# Substitutions in a nanobody against a bacterial ArsR-type protein

Target, a bacterial HTH arsR-type domain-containing protein: MIMDLLAHKDYLRILKAVQRKPMRFGEIQKELGLNPAQVDRAMKYLRKGLWVVPRVVPSEKGRLLVEYEIGKRGAAFLRSFKIFSDDASQHQAELGADAVAELQSLLQ

Starting nanobody (VHH): QVQLVESGGGLAQAGGSLRLSCAASGRISDDYIFAWFRQPPGKEREFVAAGFWDGGNAYYADSVKGRFTISRDNAKNTVYLQMNSLKPEDTAVYYCAAFDEYGVLEWYNAAYWGQGTQVTVSS

This is the structural model for those sequences.
């Protein structure tokens, strides 16, 4: 459910990170400072919803690795979320300063 | 505990087809990667194909690309390897394997293995 995506900052942080580049599980842990349980829970949600999609790629050393890339649903959501957040910033009095600040922090 | 059971092996002529099945029993996570490996006579196990339970793209070794297709039937908890245009070089024991999503897809990282099924392709 999309509300679960919005309710969990780690899910959005992971989705944003994966949009910038395909990432492996360990890279997500390291770059975002998340423990394995946090990443596992998030990826179960993000994969099930097709927000991210796994793929097998060869490494530079010829080994086969699993990476996660942004799914079409994830990319579309992040575009819409950015637009919504930018619009909310322009109408701060109508949305409340705390809500706008939280939305902006999730986009960084 | 998970058990993998291969079936569908046998004797084929060059140019023929076989379909291997890998039935999984027990609790399997949706984020496991299913793979086929094979061991030709006198050689090490080698990667054949990998697929994802829930929507990822399949990946194939160069030697089988275009001839083999990995697929799944989630209702039957079963993974398939459709092998077309068989060659004598495809003669091997074929193994089904399952990997967690964290691993490198090398045979020594598999979480589960089947017992193998013999495929023999005569000229």
């Amino acid at each position: 459910m999309i509300m679960d995506l919005l309710a969990h900052k780690d899910y959005l942080r992971i989705l944003k990170a994966v949009q910038r580049k395909p990432m492996r599980f360990g890279e997500i842990q390291k770059e975002l400072g998340l423990n394995p349980a946090q990443v596992d829970r998030a990826m179960k949600y993000l994969r099930k919803g097709l927000w991210v999609v796994p793929r097998v790629v060869p490494s530079e050393k010829g080994r086969l690795l699993v990476e996660y890339e942004i799914g079409k649903r994830g990319a579309a959501f992040l575009r819409s979320f950015k637009i919504f957040s930018d619009d909310a910033s322009q109408h701060q009095a109508e949305l409340g300063a705390d809500a706008v600040a939280e939305l902006q922090s999730l986009l960084q | 505990q998970v058990q993998l059971v291969e079936s569908g092996g046998g004797l084929a002529q060059a140019g023929g087809s076989l379909r291997l099945s890998c039935a999984a029993s027990g609790r399997i996570s949706d984020d496991y990667i299913f793979a086929w490996f094979r061991q030709p006579p006198g050689k090490e196990r080698e990667f054949v194909a990998a697929g994802f339970w829930d929507g990822g793209n399949a990946y194939y070794a160069d030697s089988v690309k275009g001839r083999f297709t990995i697929s799944r039937d989630n209702a039957k908890n079963t993974v398939y390897l459709q092998m077309n245009s068989l060659k004598p070089e495809d003669t091997a024991v074929y193994y089904c394997a399952a990997f967690d999503e964290y691993g490198v897809l090398e045979w020594y990282n598999a979480a589960y293995w089947g017992q193998g099924t013999q495929v023999t392709v005569s000229s």

Residues are numbered sequentially along each chain, not by an antibody scheme. All structures and binding outcomes here were computed, not measured.

The site had two chemically different parts. The target's strands offered a largely hydrophobic surface, including P54, V56, L64 and V66, which the binder covered with I33, F47, F52, Y59 and L105. The target's helices presented F25 and the charged D40 and R47. Binder D54 and E101 formed salt bridges with that arginine.

Each variant was made from the best design so far, called the parent, and compared with it.

## 1. F52Y

This CDR2 substitution was predicted to be deleterious. F52 had rested against target P54, R55, V56 and V66, whereas the variant could not be placed reliably on the target. The added hydroxyl may have been costly to bury on this mostly nonpolar patch. The parent was kept.

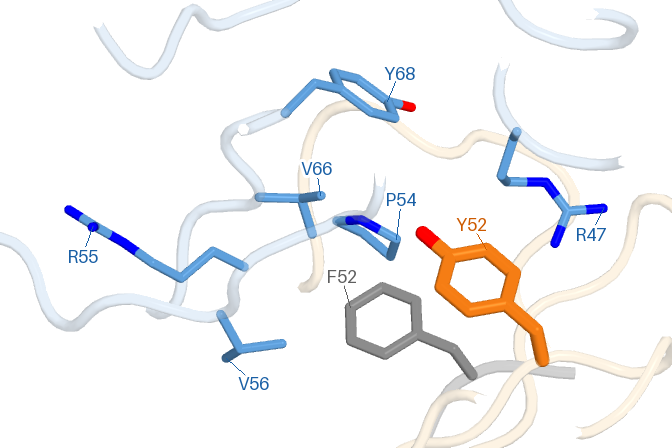
F52Y near target P54, R55, V56 and V66, with the old side chain gray, the new one orange and target residues blue. The close-ups each come from a single predicted structure, whose polar contacts are dashed; the discussion ignores those that don't recur across predictions.

## 2. G55V

Predicted affinity rose sharply with G55V, which was carried forward. The CDR2 glycine had only grazed target V53, while valine packed against both V53 and P54, probably burying hydrophobic surface that glycine could not cover. Binder N57 also gained a hydrogen bond to the target P54 backbone, and binder D31 no longer sat close to the like charge of target D40.

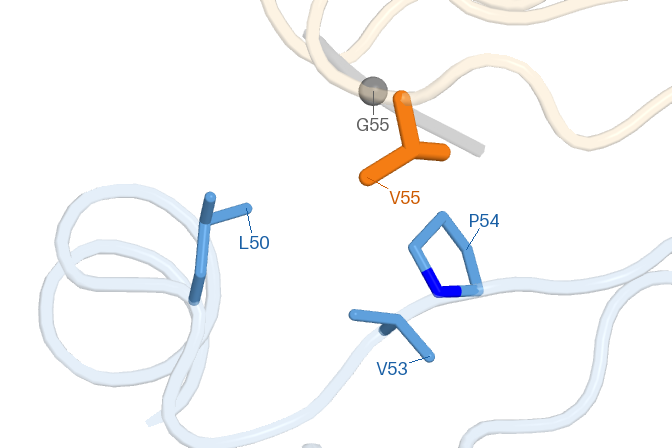
G55V beside target L50, V53 and P54.

## 3. F52W

F52W was computed to be strongly unfavorable and was dropped. Phenylalanine had covered target P54, R55, V56 and V66, but tryptophan yielded no dependable binding mode. The larger indole may have been hard to accommodate in this parent's loops.

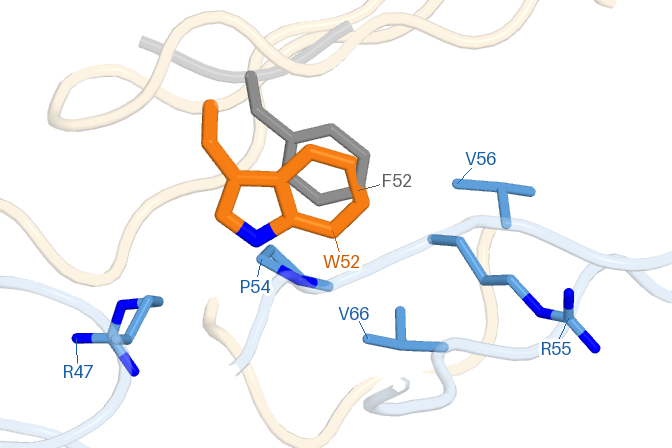
F52W with target R47, P54, R55, V56 and V66.

## 4. D54P/V55F/Y59R/L105W

This set was predicted to destabilize the complex severely, so the parent stayed. It removed the D54 salt bridge to target R47 and changed the packing residues V55 (on target V53 and P54), Y59 (on target V56, P58 and L64) and L105 (on target V56 and L64). No convincing complex emerged, and the loss could not be assigned to any one substitution.

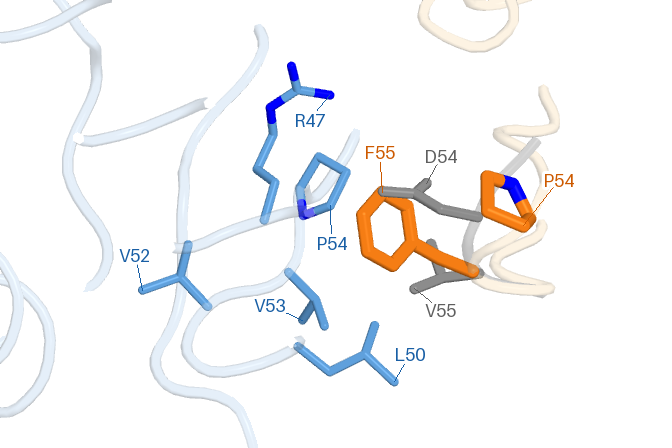
V55F and D54P near target R47, L50, V53 and P54.

## 5. N57T

Predicted affinity fell with N57T, and the parent was retained. Threonine preserved this CDR2 position's hydrogen bond to the target P54 backbone, so the local contacts did not explain the result. The cost may have arisen in CDR3, where E101 lost its packing against target Y68 and came close to the negative charge of target D40.

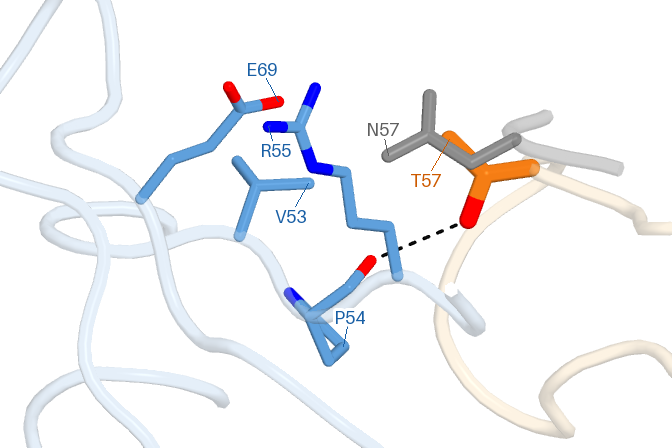
N57T alongside target V53, P54, R55 and E69.

## 6. Y59M/L105W/Y108D

These substitutions were predicted to be highly deleterious and were discarded. In the parent, Y59 and L105 shared the surface around target V56 and L64, and Y108 hydrogen-bonded to target R63. The variant had no reliable placement. L105W also appeared in variant 4, making bulk there a suspect, although neither variant isolated it.

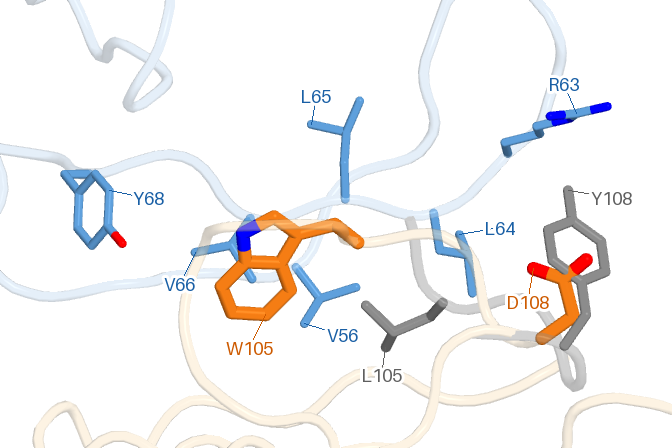
L105W and Y108D near target V56, R63 and L64, with the variant laid onto the parent's pose.

## 7. Y32D/Y102R/Y108S

This combination was predicted to be neutral, leaving the parent in place. Binder R102 still lay against target F25 and replaced tyrosine's hydrogen bond to target D40 with a salt bridge. Binder S108 lost the hydrogen bond to target R63, and position 32 made no persistent contact before or after.

Elsewhere, binder D54 gained packing on target R47, while binder E101 approached the like-charged target D40. Gains and losses may have cancelled.

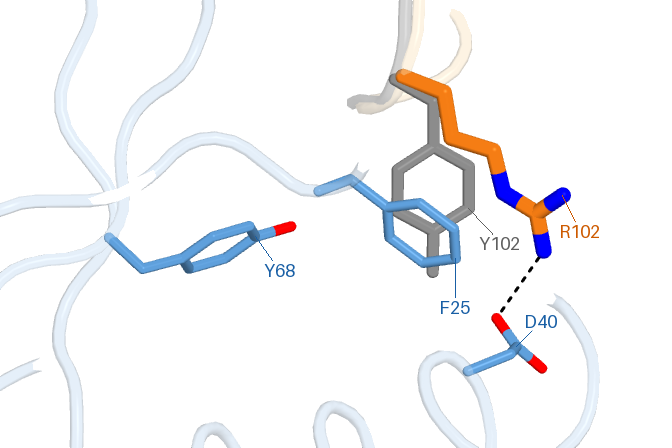
Y102R with target F25, D40 and Y68.

## 8. E101D/Y102R/V104P

These CDR3 substitutions were computed to be favorable, and the variant became the parent. R102 paired with target D40 while staying against F25. The shorter D101 kept its hydrogen bond and packing with target Y68 but lost the salt bridge to R47. P104 contacted target L65 as well as R63, where the parent's valine had reached only R63.

Proline may also have stiffened the loop in a suitable shape, though the credit could not be divided. The gain came despite binder D31 returning close to target D40.

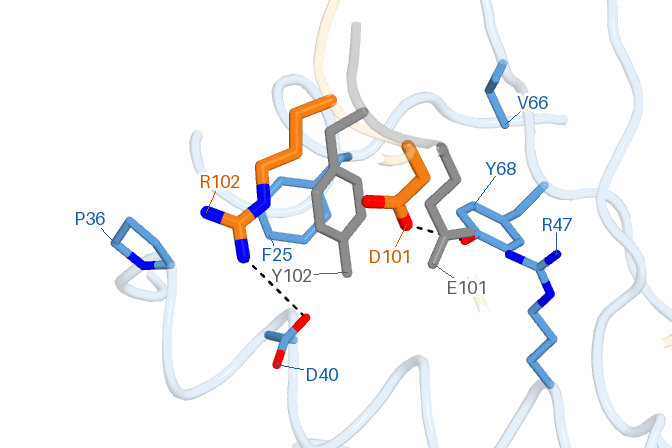
Y102R and E101D among target F25, D40, R47 and Y68.

## 9. D31I/Y32D/F52W/N57T

Predicted affinity rose, and all four substitutions were carried forward. In CDR1, I31 gave up aspartate's contacts with target K44 and R47, while D32 formed a salt bridge to R47 and became the acid near target D40. In CDR2, W52 exchanged packing on target R55 for R47, and T57 leaned on target P54 instead of hydrogen-bonding to it.

Target R47 also gained packing from binder V55 and a salt bridge from binder D101. Enclosing this arginine with acids and an aromatic ring plausibly outweighed the losses, which included the bridge from binder R102 to target D40. F52W and N57T had each been unfavorable alone, so their effects appeared to depend on the surrounding sequence.

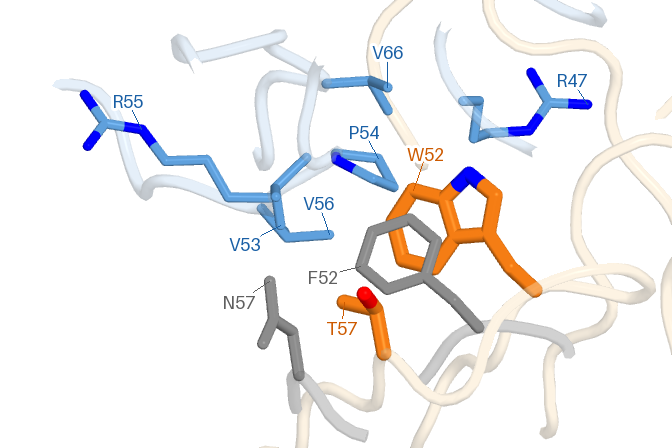
F52W and N57T near target R47, V53, P54 and V56.

## 10. A111L

Predicted affinity was essentially unchanged by A111L, which was not adopted. Neither side chain at this CDR3 position made lasting contact with the target, so the extra hydrophobic bulk presumably had nothing there to bury against.

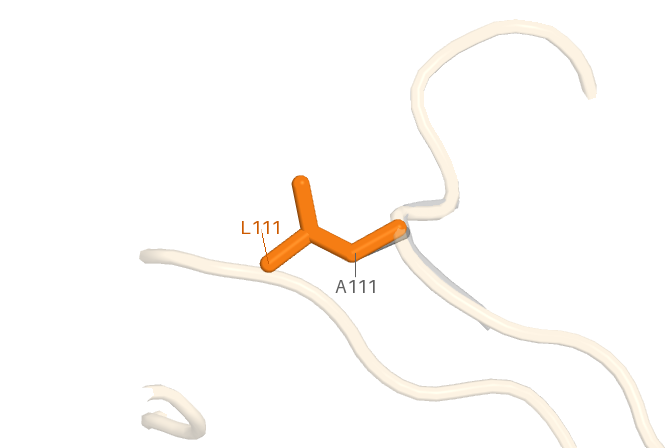
A111L, with no target residue near enough to draw.

## 11. W52M/D54Y/L105F

Predicted affinity fell steeply with this set, and the parent was kept. The variant removed both the W52 ring and the D54 charge from target R47, and put a bulkier residue where L105 had fitted against target V56 and V66. It could not be positioned with confidence, and any of these changes might have been responsible.

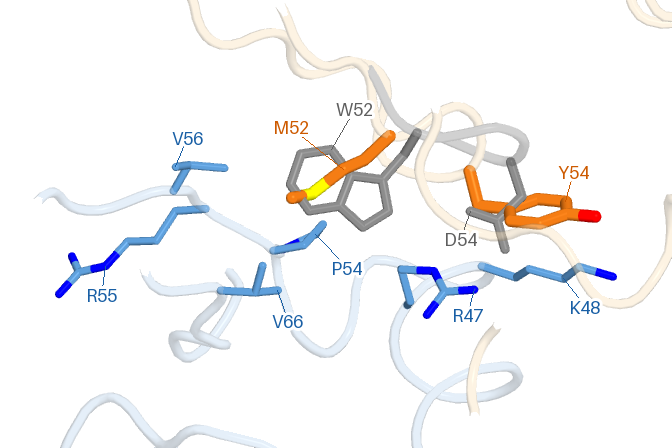
W52M and D54Y near target R47, P54 and V56, with the variant superimposed on the parent's pose.

## 12. W52F/W53E/V55S/T57S

These CDR2 substitutions were predicted to destabilize the complex and were not kept. F52 covered the target strand surface but left target R47, and S55 only brushed the target where valine had packed on R47 and P54. S57 hydrogen-bonded to the target P54 backbone, and binder position 53 stayed out of contact.

Binder E106 also lost its contacts with target R63 and L64. Reduced packing probably outweighed the restored salt bridge between binder R102 and target D40.

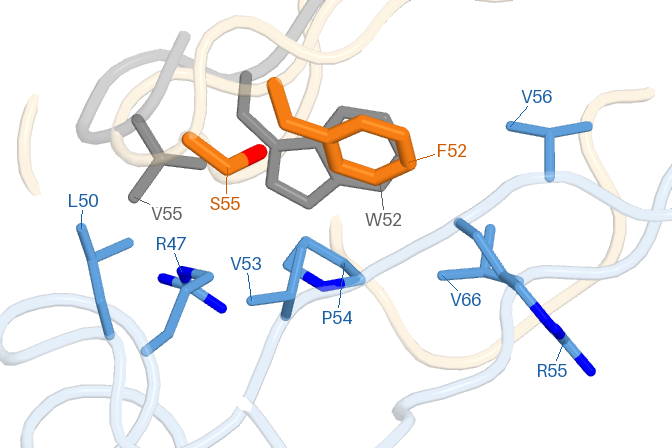
W52F and V55S beside target R47, V53, P54 and V56.

## 13. W53L

W53L was predicted to be neutral, so the parent remained. Although its CDR2 neighbors both touched target R47, neither tryptophan nor leucine here engaged the target consistently, which likely explained the tolerance.

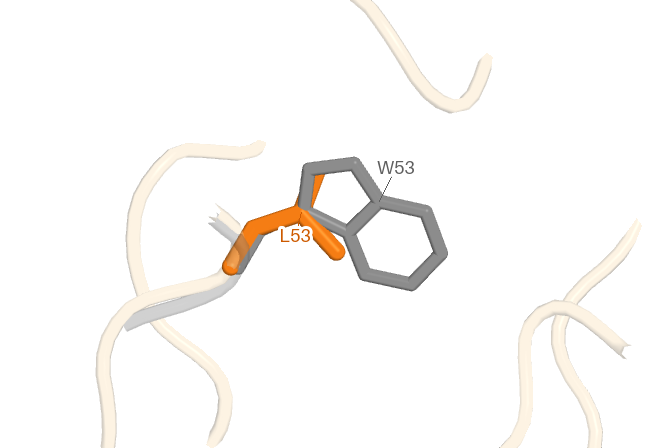
W53L, with no target residue within drawing distance.

## 14. S29E/D32T/D101M/R102G

This variant was computed to be very unfavorable and was set aside. T32 and M101 lost the salt bridges to target R47, and M101 left target Y68 for V66. G102 no longer reached target F25, and E29 lost serine's marginal contact with target K44.

The nanobody shifted, taking its V55 and T57 off target P54 and bringing its framework F37 onto target G62. The replaced residues had probably helped to set its orientation.

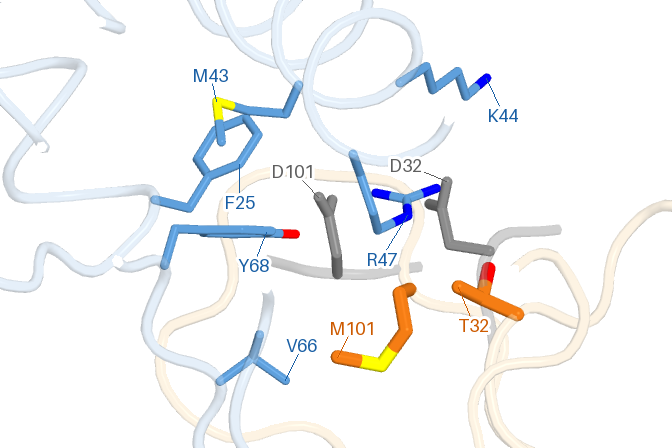
D101M and D32T with target F25, R47, V66 and Y68.

## 15. W52F/D101P/P104A

A large fall in predicted affinity followed these substitutions, and the parent stood. P101 lost aspartate's interactions with target R47 and Y68 and lay against target F25. A104 traded packing on target R63 and L65 for a backbone hydrogen bond with target G26, and F52 lost target V56. The binder again shifted. As in variant 14, losing the acid at 101 was a plausible but unisolated cause.

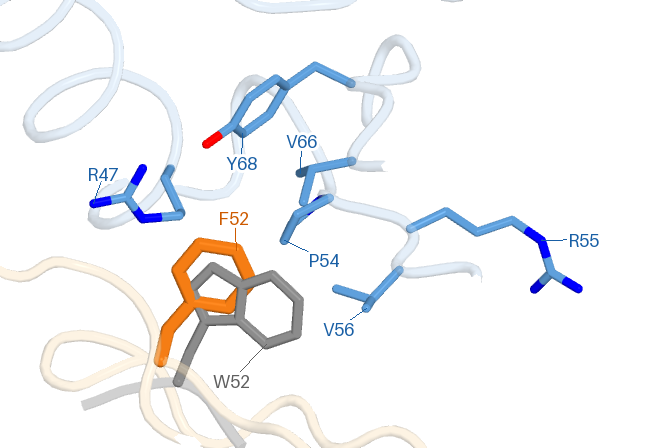
W52F near target R47, P54, V56 and Y68.

## 16. L105N

L105N alone was predicted to be strongly deleterious and was rejected. Leucine had packed against target V56 and V66 while its backbone hydrogen-bonded to that of target L64. Asparagine held none of these contacts, and the nanobody slid, with its I33, V55 and Y59 also losing packing. The two side chains are similar in size, which suggested that hydrophobic character was what held this part of CDR3 against the strands.

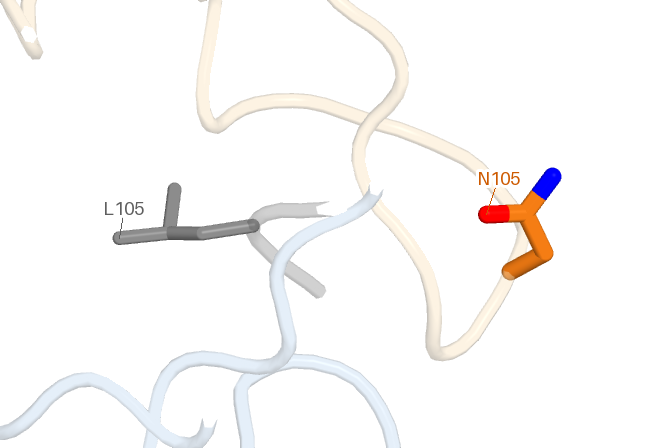
L105N, with the parent laid onto the new pose and no target residue close enough to show.

## The best design and what the target wants

Variant 9 was the best overall, carrying D31I/Y32D/F52W/G55V/N57T/E101D/Y102R/V104P. Its interface was modelled with confidence, and its predicted affinity was far above that of the start.

Final sequence: QVQLVESGGGLAQAGGSLRLSCAASGRISDIDIFAWFRQPPGKEREFVAAGWWDVGTAYYADSVKGRFTISRDNAKNTVYLQMNSLKPEDTAVYYCAAFDDRGPLEWYNAAYWGQGTQVTVSS

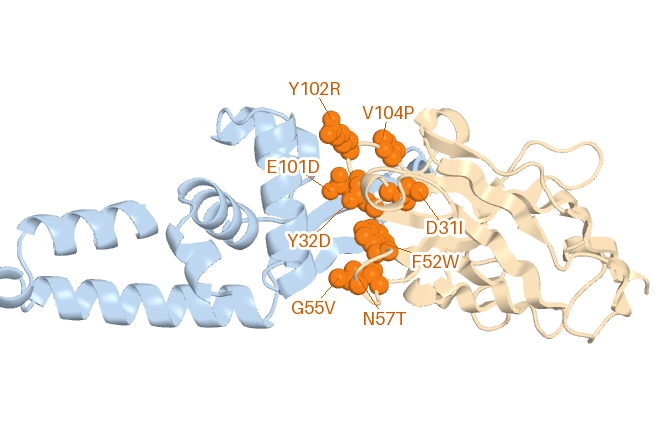
The whole final complex, with the target pale blue, the binder pale orange and side chains that differ from the start as orange spheres.

On the target's strands, the predictions favored hydrophobic coverage. The clearest evidence was for binder V55, beside target P54, and binder L105, on target V56 and V66, each tested by a single substitution. Binder I33, F47, Y59 and P104 completed that surface.

On the helical side, they favored surrounding target R47 with acids at binder positions 32, 54 and 101 and an aromatic ring at 52, with D101 also holding target Y68. This evidence came mostly from combined substitutions, and tryptophan at 52 was favored only alongside other changes. Either tyrosine or arginine at binder position 102 could cover target F25.

The predictions argued against asparagine at binder position 105, and against combinations that removed those acids, put aromatics at 105 or replaced V55 with serine or phenylalanine. Leucine at the noncontacting binder positions 53 and 111 made no appreciable difference.